# Substitutions in a minibinder against a DUF7673 protein

The target was a DUF7673 domain-containing protein from Gammaproteobacteria.

Target sequence: MANERFFAVMEETEFLRQKLTVTERDYSEAVSSLIDLAMDDTSASRAAAQILLSTYNGNSYHMDLTDLCVLDLKYVEQALIVLRGRVMLSKEPQEMIDYGQTKFSELERQWEHLYVKNRHKD

Starting binder sequence: HEEFESEEARRARVERGGRLLAEYIAWKTEQFRSAAPHRSPRERERDGRELREDIAELSNGFQEFLRQAQ

Co-folded model of the target and the binder:
């Protein structure tokens, strides 16, 4: 029983890891692209900021998942790459780019109202 | 042909099981480490306990397999 469960779990895990994997290059490029989008003031910029900040610090920032519907498909693909990268590569998004901590600090300042304690003050 | 497993086939299964287990442990431990800075102390304690229990369960299953393979 334990023997059969062991191999069943290991084989399923290996299969799923292979399906879900992304490269570090794709993760890095997606983070860079979404940062550029997030520095504007549009609905798409807000959605990009939520993806980046929630993968950066999920305790402080949450994502309204239906906001993905405002993104052009290119950015939807990049958002999904960031999610898979965060889960599968175990690296935070600011680790994937040059000057990442500085850029994410800028995102926090620009999108201060997305911090969970500020989202419902109105 | 339903002969007993050859010694070579048995060793290959042992090596595969060991590799899969080691890769799983490394991957789950790194996930825990990378998430920990953004978890409350209570959440970190729960996460750590669940990880240790998961690893122990799988390790026991592999050890049972090793005993049968000998």

Every structure and outcome here reflects a computational prediction of the interface, and nothing was measured at the bench.

## Helix 1 and the loop that follows it

The first mutant, A35G, was predicted to be harmless, and the starting design remained the incumbent. Binder A35, in helix 1, only grazed target R86, and glycine did the same. The methyl group apparently contributed little to the interface.

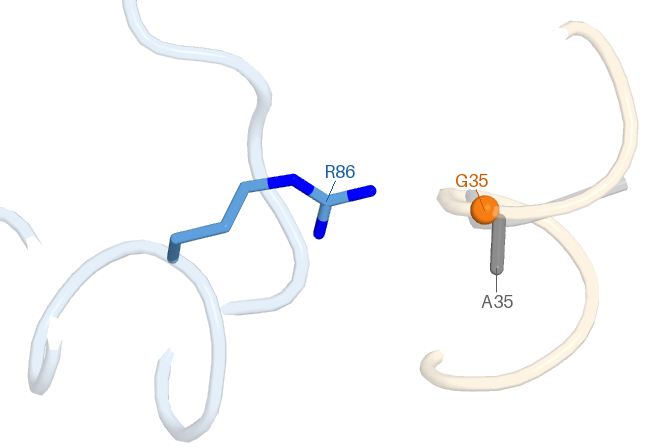
Binder A35G beside target R86, with the old side chain in gray, the new one in orange and the target in blue. Only one of the repeated predictions is pictured each time, with dashes for its possible hydrogen bonds; a bond that most other predictions lack is treated as absent in the text.

With E23W/F62I, predicted affinity decreased sharply. Binder E23 in helix 1 had brushed target R17, while F62 in helix 2 had rested against target F6; the mutant could not be placed reliably on the target. A short, branched isoleucine may have been a poor replacement in that aromatic pair, or the tryptophan may have been too bulky, but the two effects could not be separated.

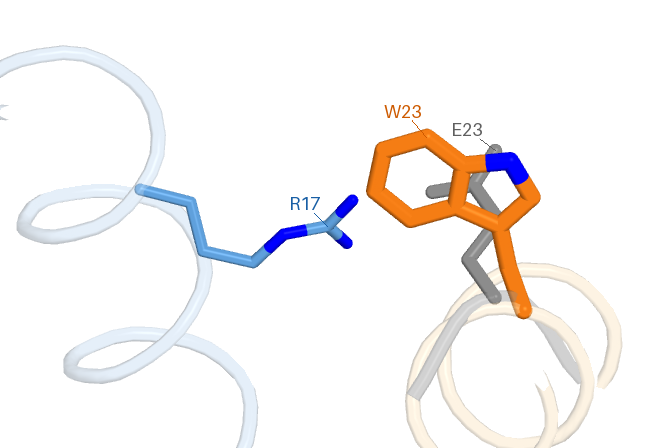
Binder E23W near target R17, with the mutant laid onto the earlier design's pose.

E30R left predicted affinity essentially unchanged and was not kept. The binder's glutamate in helix 1 had lain against target S90, which the arginine only skimmed. Elsewhere, binder S34 gained a hydrogen bond to the backbone of target S90 and binder E64 met target A2, while binder R16 lost its packing against target E11. The sign of the charge at position 30 seemed to matter little.

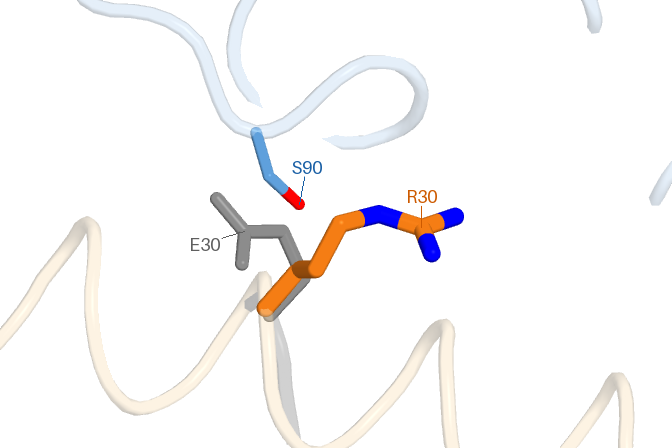
Binder E30R next to target S90.

Y24T/H38S was predicted to be very harmful. Binder Y24 had covered target M10 and T13 from helix 1. Binder H38, in the loop, had nestled against target N57 and E92, hydrogen-bonding to E92 and to the backbone of target Y56. With both rings replaced by short hydroxyl side chains, no convincing complex emerged. The new residues probably lacked the reach, although either could have caused most of the damage.

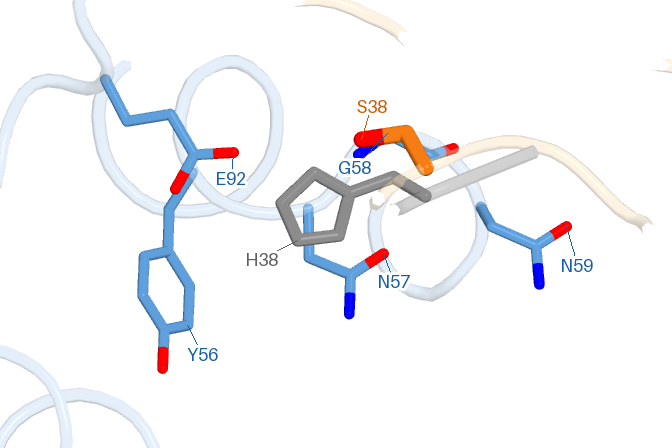
Binder H38S among target Y56, N57 and E92, overlaid on the earlier design's pose.

## The face against the target's N-terminal helix

Predicted affinity increased with W27F/L58A, which became the incumbent. In helix 1, binder F27 leaned on target R17 and M88 as the tryptophan had, so a smaller ring appeared sufficient. In helix 2, A58 kept only a light touch on target F6 and M10, where the leucine had packed. Binder R19 also gained a salt bridge to target E14. That bridge may have helped, but thinner packing was no obvious route to a gain, and neither substitution could be credited alone.

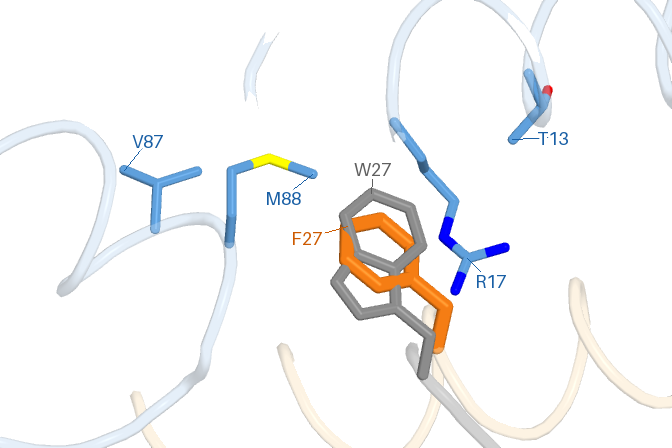
Binder W27F with target T13, R17, V87 and M88.

R16Y/F27L made no appreciable difference to predicted affinity, so the incumbent stood. Binder R16 in helix 1 had formed a salt bridge with target E11; the tyrosine hydrogen-bonded to that glutamate and lay against both it and target F7. Binder L27 lost the ring's packing and merely grazed target T13 and M88. The bridge from binder R19 to target E14 disappeared, and the backbone of binder H38 gained a hydrogen bond to target N59. Gains and losses may have cancelled.

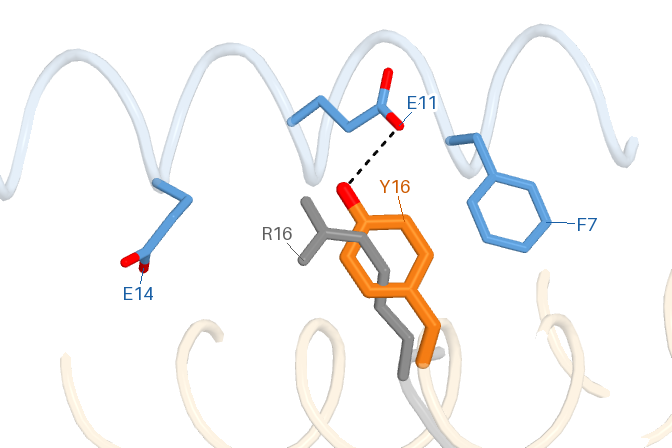
Binder R16Y facing target F7, E11 and E14.

For G17F/Q31M, predicted affinity was much lower. Both helix 1 residues had made only glancing contacts in the incumbent, G17 with target F6 and F7, and Q31 with target V87 and S90. The mutant had no dependable binding mode. A glycine facing a neighbouring helix often allows a close approach, so a ring there plausibly collided with the target, though the methionine could not be cleared of blame.

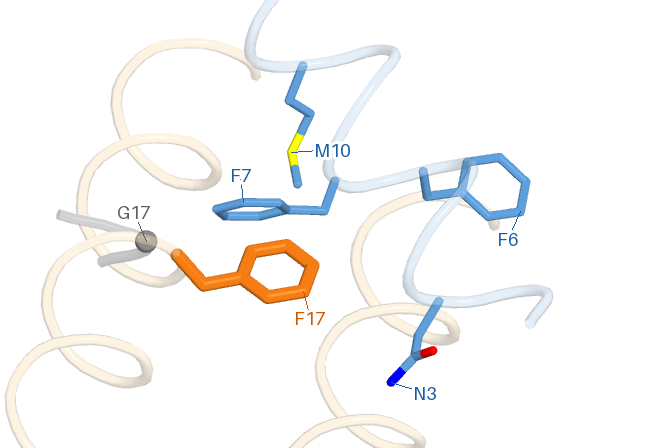
Binder G17F with target N3, F6, F7 and M10.

R16N/Y24L brought a large decrease in predicted affinity. The incumbent had paired binder R16 with target E11 and set binder Y24 on target M10 and T13, whereas the mutant's placement was uncertain. Asparagine cannot make a salt bridge, and leucine lacks the broad face of a tyrosine. Since an earlier mutant had given up R16 without penalty, suspicion fell more on the loss of Y24, although that was never tested alone.

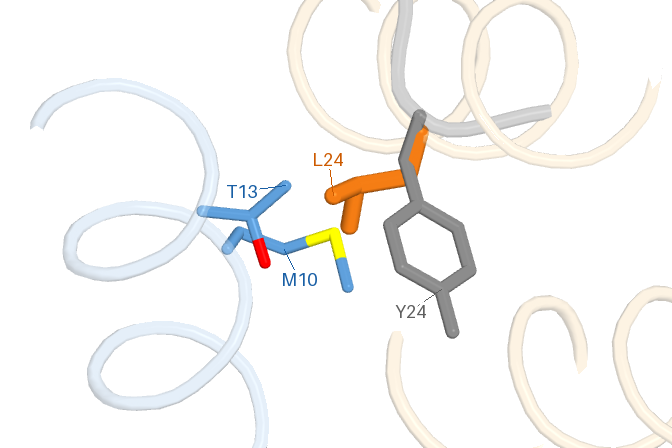
Binder Y24L by target M10 and T13, superposed on the earlier design's pose.

## The binder's N-terminus and the paired helices

E2I was predicted to be harmless and was not carried forward. Neither glutamate nor isoleucine at this position in the binder's N-terminal loop held a persistent contact with the target, which fitted the lack of effect.

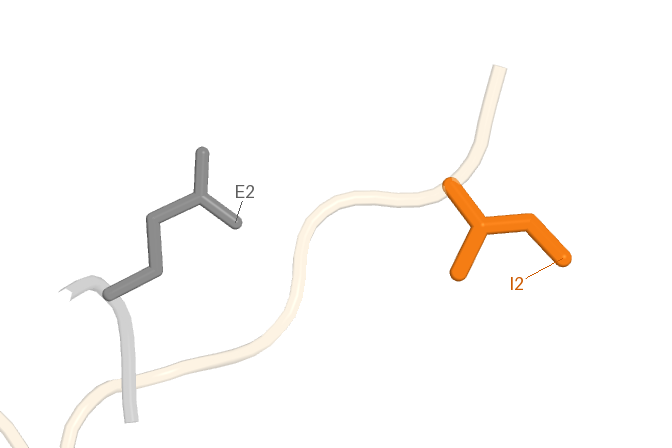
Binder E2I, with the old binder laid onto the new pose and no target residue close enough to draw.

A58Q was predicted to be helpful, and this mutant took over as the incumbent. Where the alanine in binder helix 2 had scarcely reached target F6 and M10, glutamine packed against target V9 and M10. Farther away, binder S34 gained a hydrogen bond to the backbone of target S90. As a single substitution, this one earned the credit. Glutamine's methylene groups probably supplied useful contact with the hydrophobic patch, while its amide could remain within reach of water.

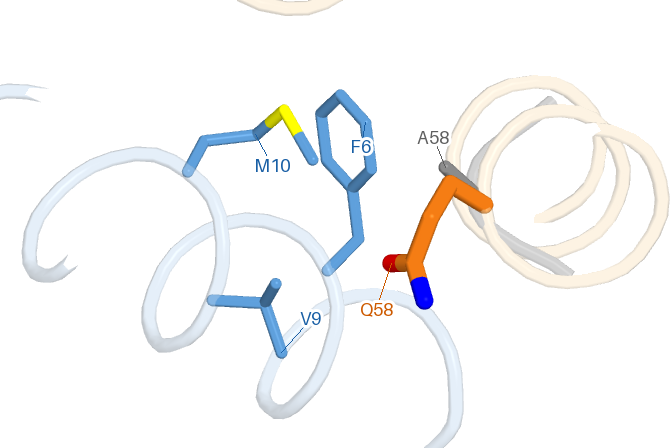
Binder A58Q against target F6, V9 and M10.

Predicted affinity was far lower for L20I/E64G. Binder L20 in helix 1 had sat on target M10 and E14, and binder E64 in helix 2 on target A2; the mutant yielded no trustworthy arrangement of the two chains. Isoleucine branches closer to the backbone than leucine and may have fitted poorly, while glycine removes a side chain and tends to loosen a helix. Either could have accounted for the loss.

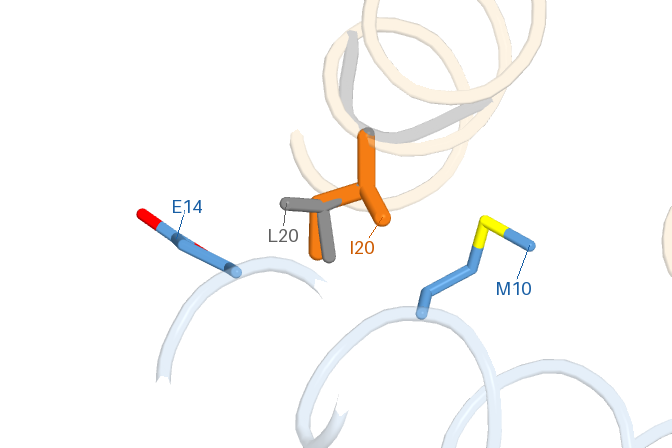
Binder L20I near target M10 and E14, placed on the earlier design's pose.

G61R/F65E, both in helix 2, was predicted to be harmful. Binder G61 had lightly touched target A2, N3 and F6. The arginine made a hydrogen bond through its backbone to target N3 and packed against target R5 and F6, but it brought its positive charge close to that of R5. Binder E65 still lay on target N3 and F7, now offering a carboxylate where a ring had been. Binder Q58 also lost its packing with target V9, and binder E64 with target A2. Charge repulsion and a poorer partner for F7 may both have outweighed the added contacts.

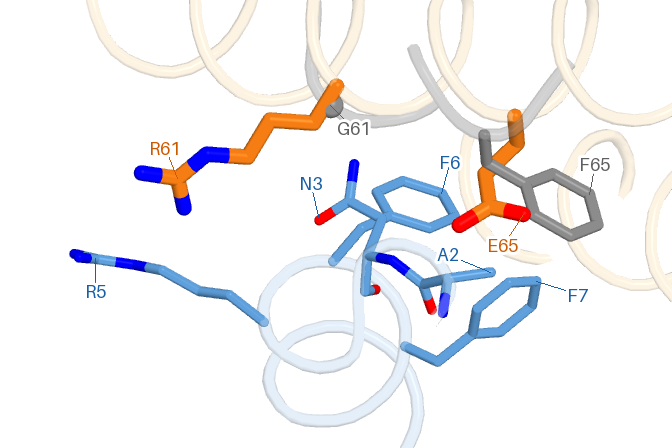
Binder G61R and F65E alongside target A2, N3, R5, F6 and F7.

E2I, now made on the incumbent carrying Q58, again left predicted affinity about where it was. The binder's loop residue found no lasting partner on the target before or after the substitution, and the glutamate stayed.

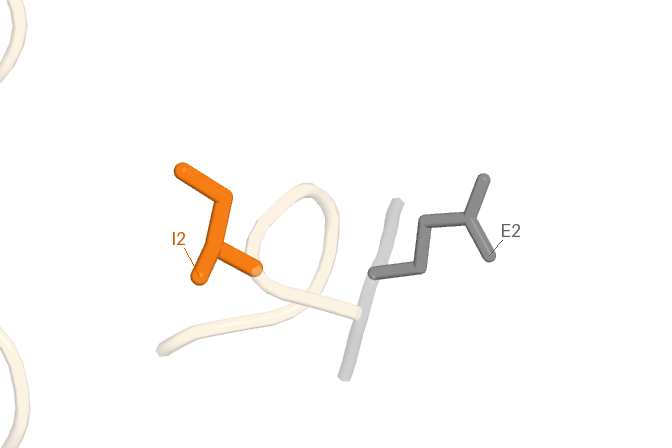
Binder E2I, with no target residue near enough to be shown.

## The two ends of the interface

F27L/Q31R was predicted to be harmless but did not displace the incumbent. Binder L27 kept the packing against target R17 and gave up that against M88. Binder R31 brushed target V87, where the glutamine had brushed both V87 and S90. Hydrogen bonds from binder S34 and H38 to the target backbone, at S90 and Y56 respectively, were lost without evident cost. Leucine had now been tolerated in two mutants, suggesting that position 27 did not require an aromatic ring.

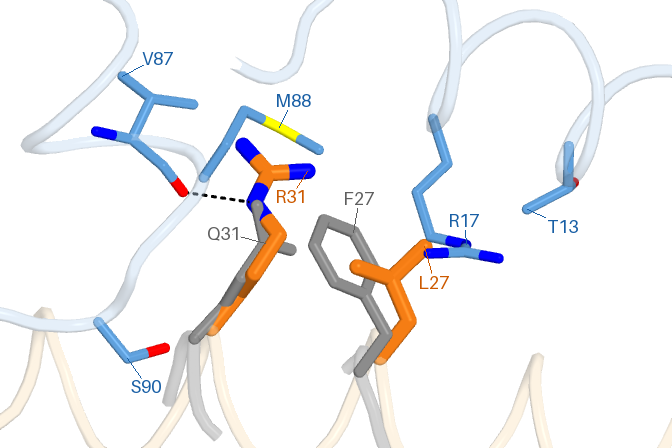
Binder F27L and Q31R with target T13, R17, V87, M88 and S90.

Predicted affinity decreased with L21M/H38W. In helix 1, binder M21 retained the leucine's contact with target F6, and neighbouring L20 gained one with target F7. The loop changed more: binder H38 had hydrogen-bonded to target N57, E92 and the Y56 backbone, whereas tryptophan simply rested on target N59. Binder S34 also lost its bond to the target S90 backbone. The loss of the compact histidine, which can both donate and accept hydrogen bonds, seemed the likelier cause, though it was not isolated.

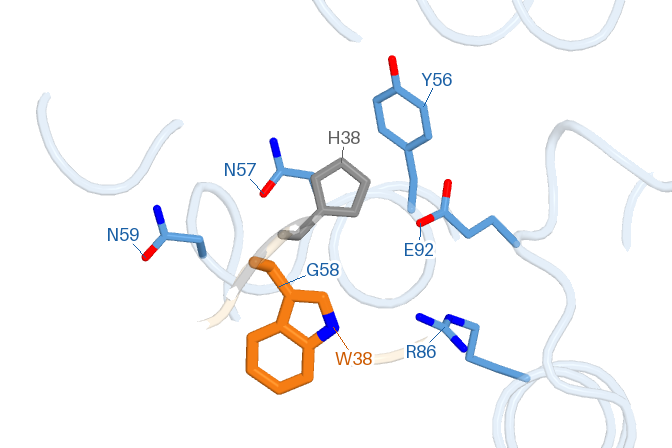
Binder H38W amid target Y56, N57, N59 and E92.

G17Y/F65D was predicted to be severely harmful. Binder G17 had lain just within reach of target F6 and F7, and binder F65 had packed against target N3 and F7; no reliable complex was obtained for the mutant. Tyrosine may have crowded the gap at position 17, as suspected for phenylalanine, while aspartate put a short, charged side chain at an aromatic contact. Both ideas agreed with earlier mutants, but their shares were unknown.

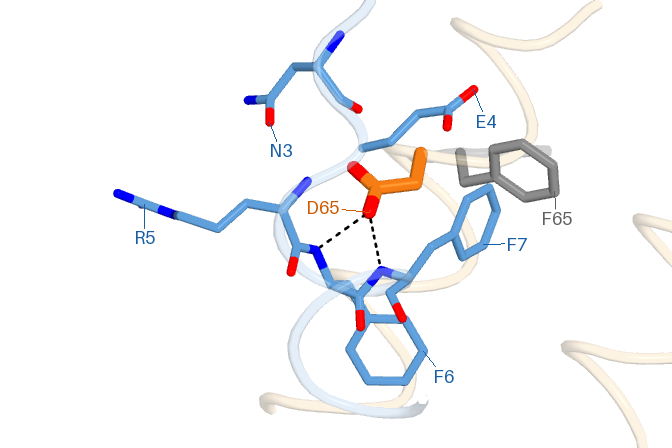
Binder F65D opposite target residues N3 to F7.

With E30L alone, predicted affinity decreased steeply. The leucine in binder helix 1 still packed against target S90, yet the binder shifted on the target. Binder S34 and H38 lost their hydrogen bonds to the backbones of target S90 and Y56, and binder Q58 came away from target V9. Since arginine had been tolerated, this position may prefer a long polar side chain of either charge. The contacts did not fully explain the size of the drop, because F27L/Q31R had lost the same hydrogen bonds without penalty.

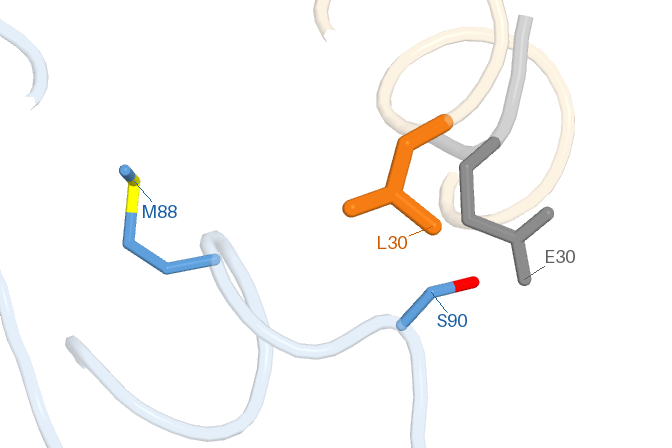
Binder E30L beside target M88 and S90.

Predicted affinity was higher for E2I/E5P, which became the incumbent. In the binder's N-terminal loop, I2 now just reached target N3, while P5, like the glutamate before it, had no stable contact. Binder F65 lost its packing against target N3. These small changes did not account for the gain. E2I alone had been neutral twice, which pointed to the proline or to the combination, perhaps through a stiffer loop ahead of helix 1.

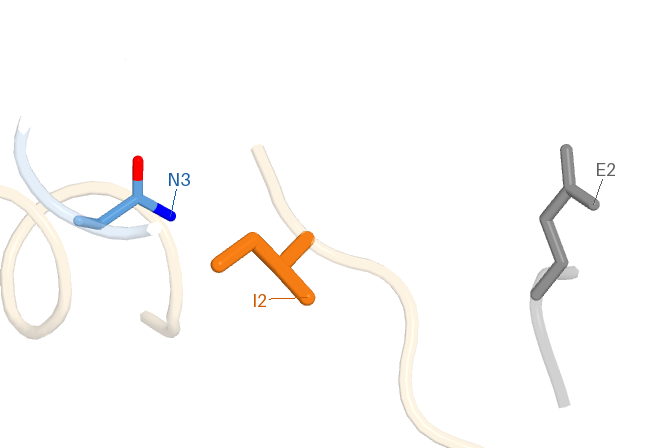
Binder E2I near target N3, with the old binder laid onto the new pose.

F65R was predicted to be highly harmful and was discarded. The incumbent's F65 had packed against target F7 from helix 2, and with arginine there the binder could not be positioned with any certainty. This substitution isolated what the two acidic replacements had only suggested. Charge of either sign fared poorly at position 65, most likely because target F7 was better matched by a hydrophobic ring.

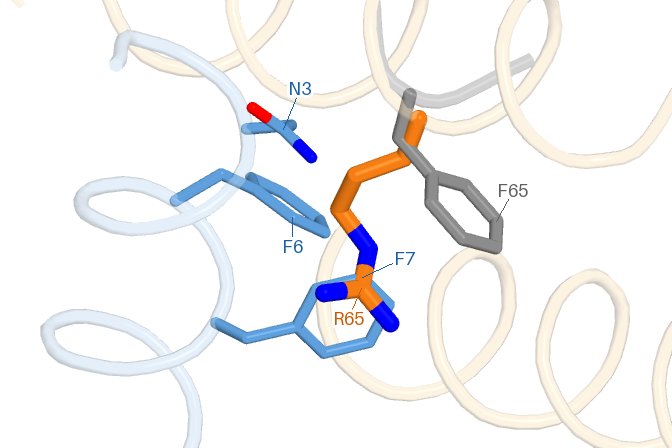
Binder F65R with target N3, F6 and F7, overlaid on the earlier design's pose.

## What this target wants from a binder

The best design overall carried E2I/E5P/W27F/L58Q relative to the start. Its predicted affinity was much higher than that of the starting design, and its interface was modelled with confidence.

Final binder sequence: HIEFPSEEARRARVERGGRLLAEYIAFKTEQFRSAAPHRSPRERERDGRELREDIAEQSNGFQEFLRQAQ

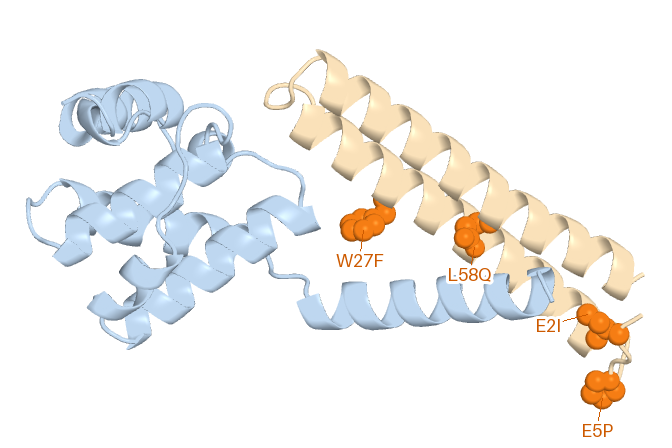
The whole final complex, with the target in pale blue, the binder in pale orange and the side chains that differ from the start as orange spheres.

The predictions favored a largely hydrophobic face against the target's N-terminal helix. Binder L21 and F62 met target F6, binder L20 lay on target M10 and E14, and binder Y24 covered target V9, M10 and T13. The clearest evidence came from single substitutions, which supported phenylalanine at binder position 65 against target F7, and glutamine over alanine at position 58 against target V9 and M10. Support for keeping L20, Y24 and F62 was less direct, since each was changed only in a pair.

Toward the target's loops, the predictions favored polar side chains: binder S34 hydrogen-bonded to target R86, and binder H38 to target N57, E92 and the Y56 backbone. Binder position 30 accepted glutamate or arginine. Position 27, beside target R17 and M88, accommodated hydrophobic residues of several sizes, and positions 16, 31 and 35 also allowed some variation. Isoleucine at position 2 together with proline at position 5 was favored despite making little contact.

The firmest things to avoid, by these predictions, were a charged residue at binder position 65 and leucine at position 30. The paired substitutions also argued, more tentatively, against large rings in place of binder G17, a positive charge at binder position 61 next to target R5, and giving up either the ring of Y24 or the hydrogen-bonding histidine at position 38 of the binder.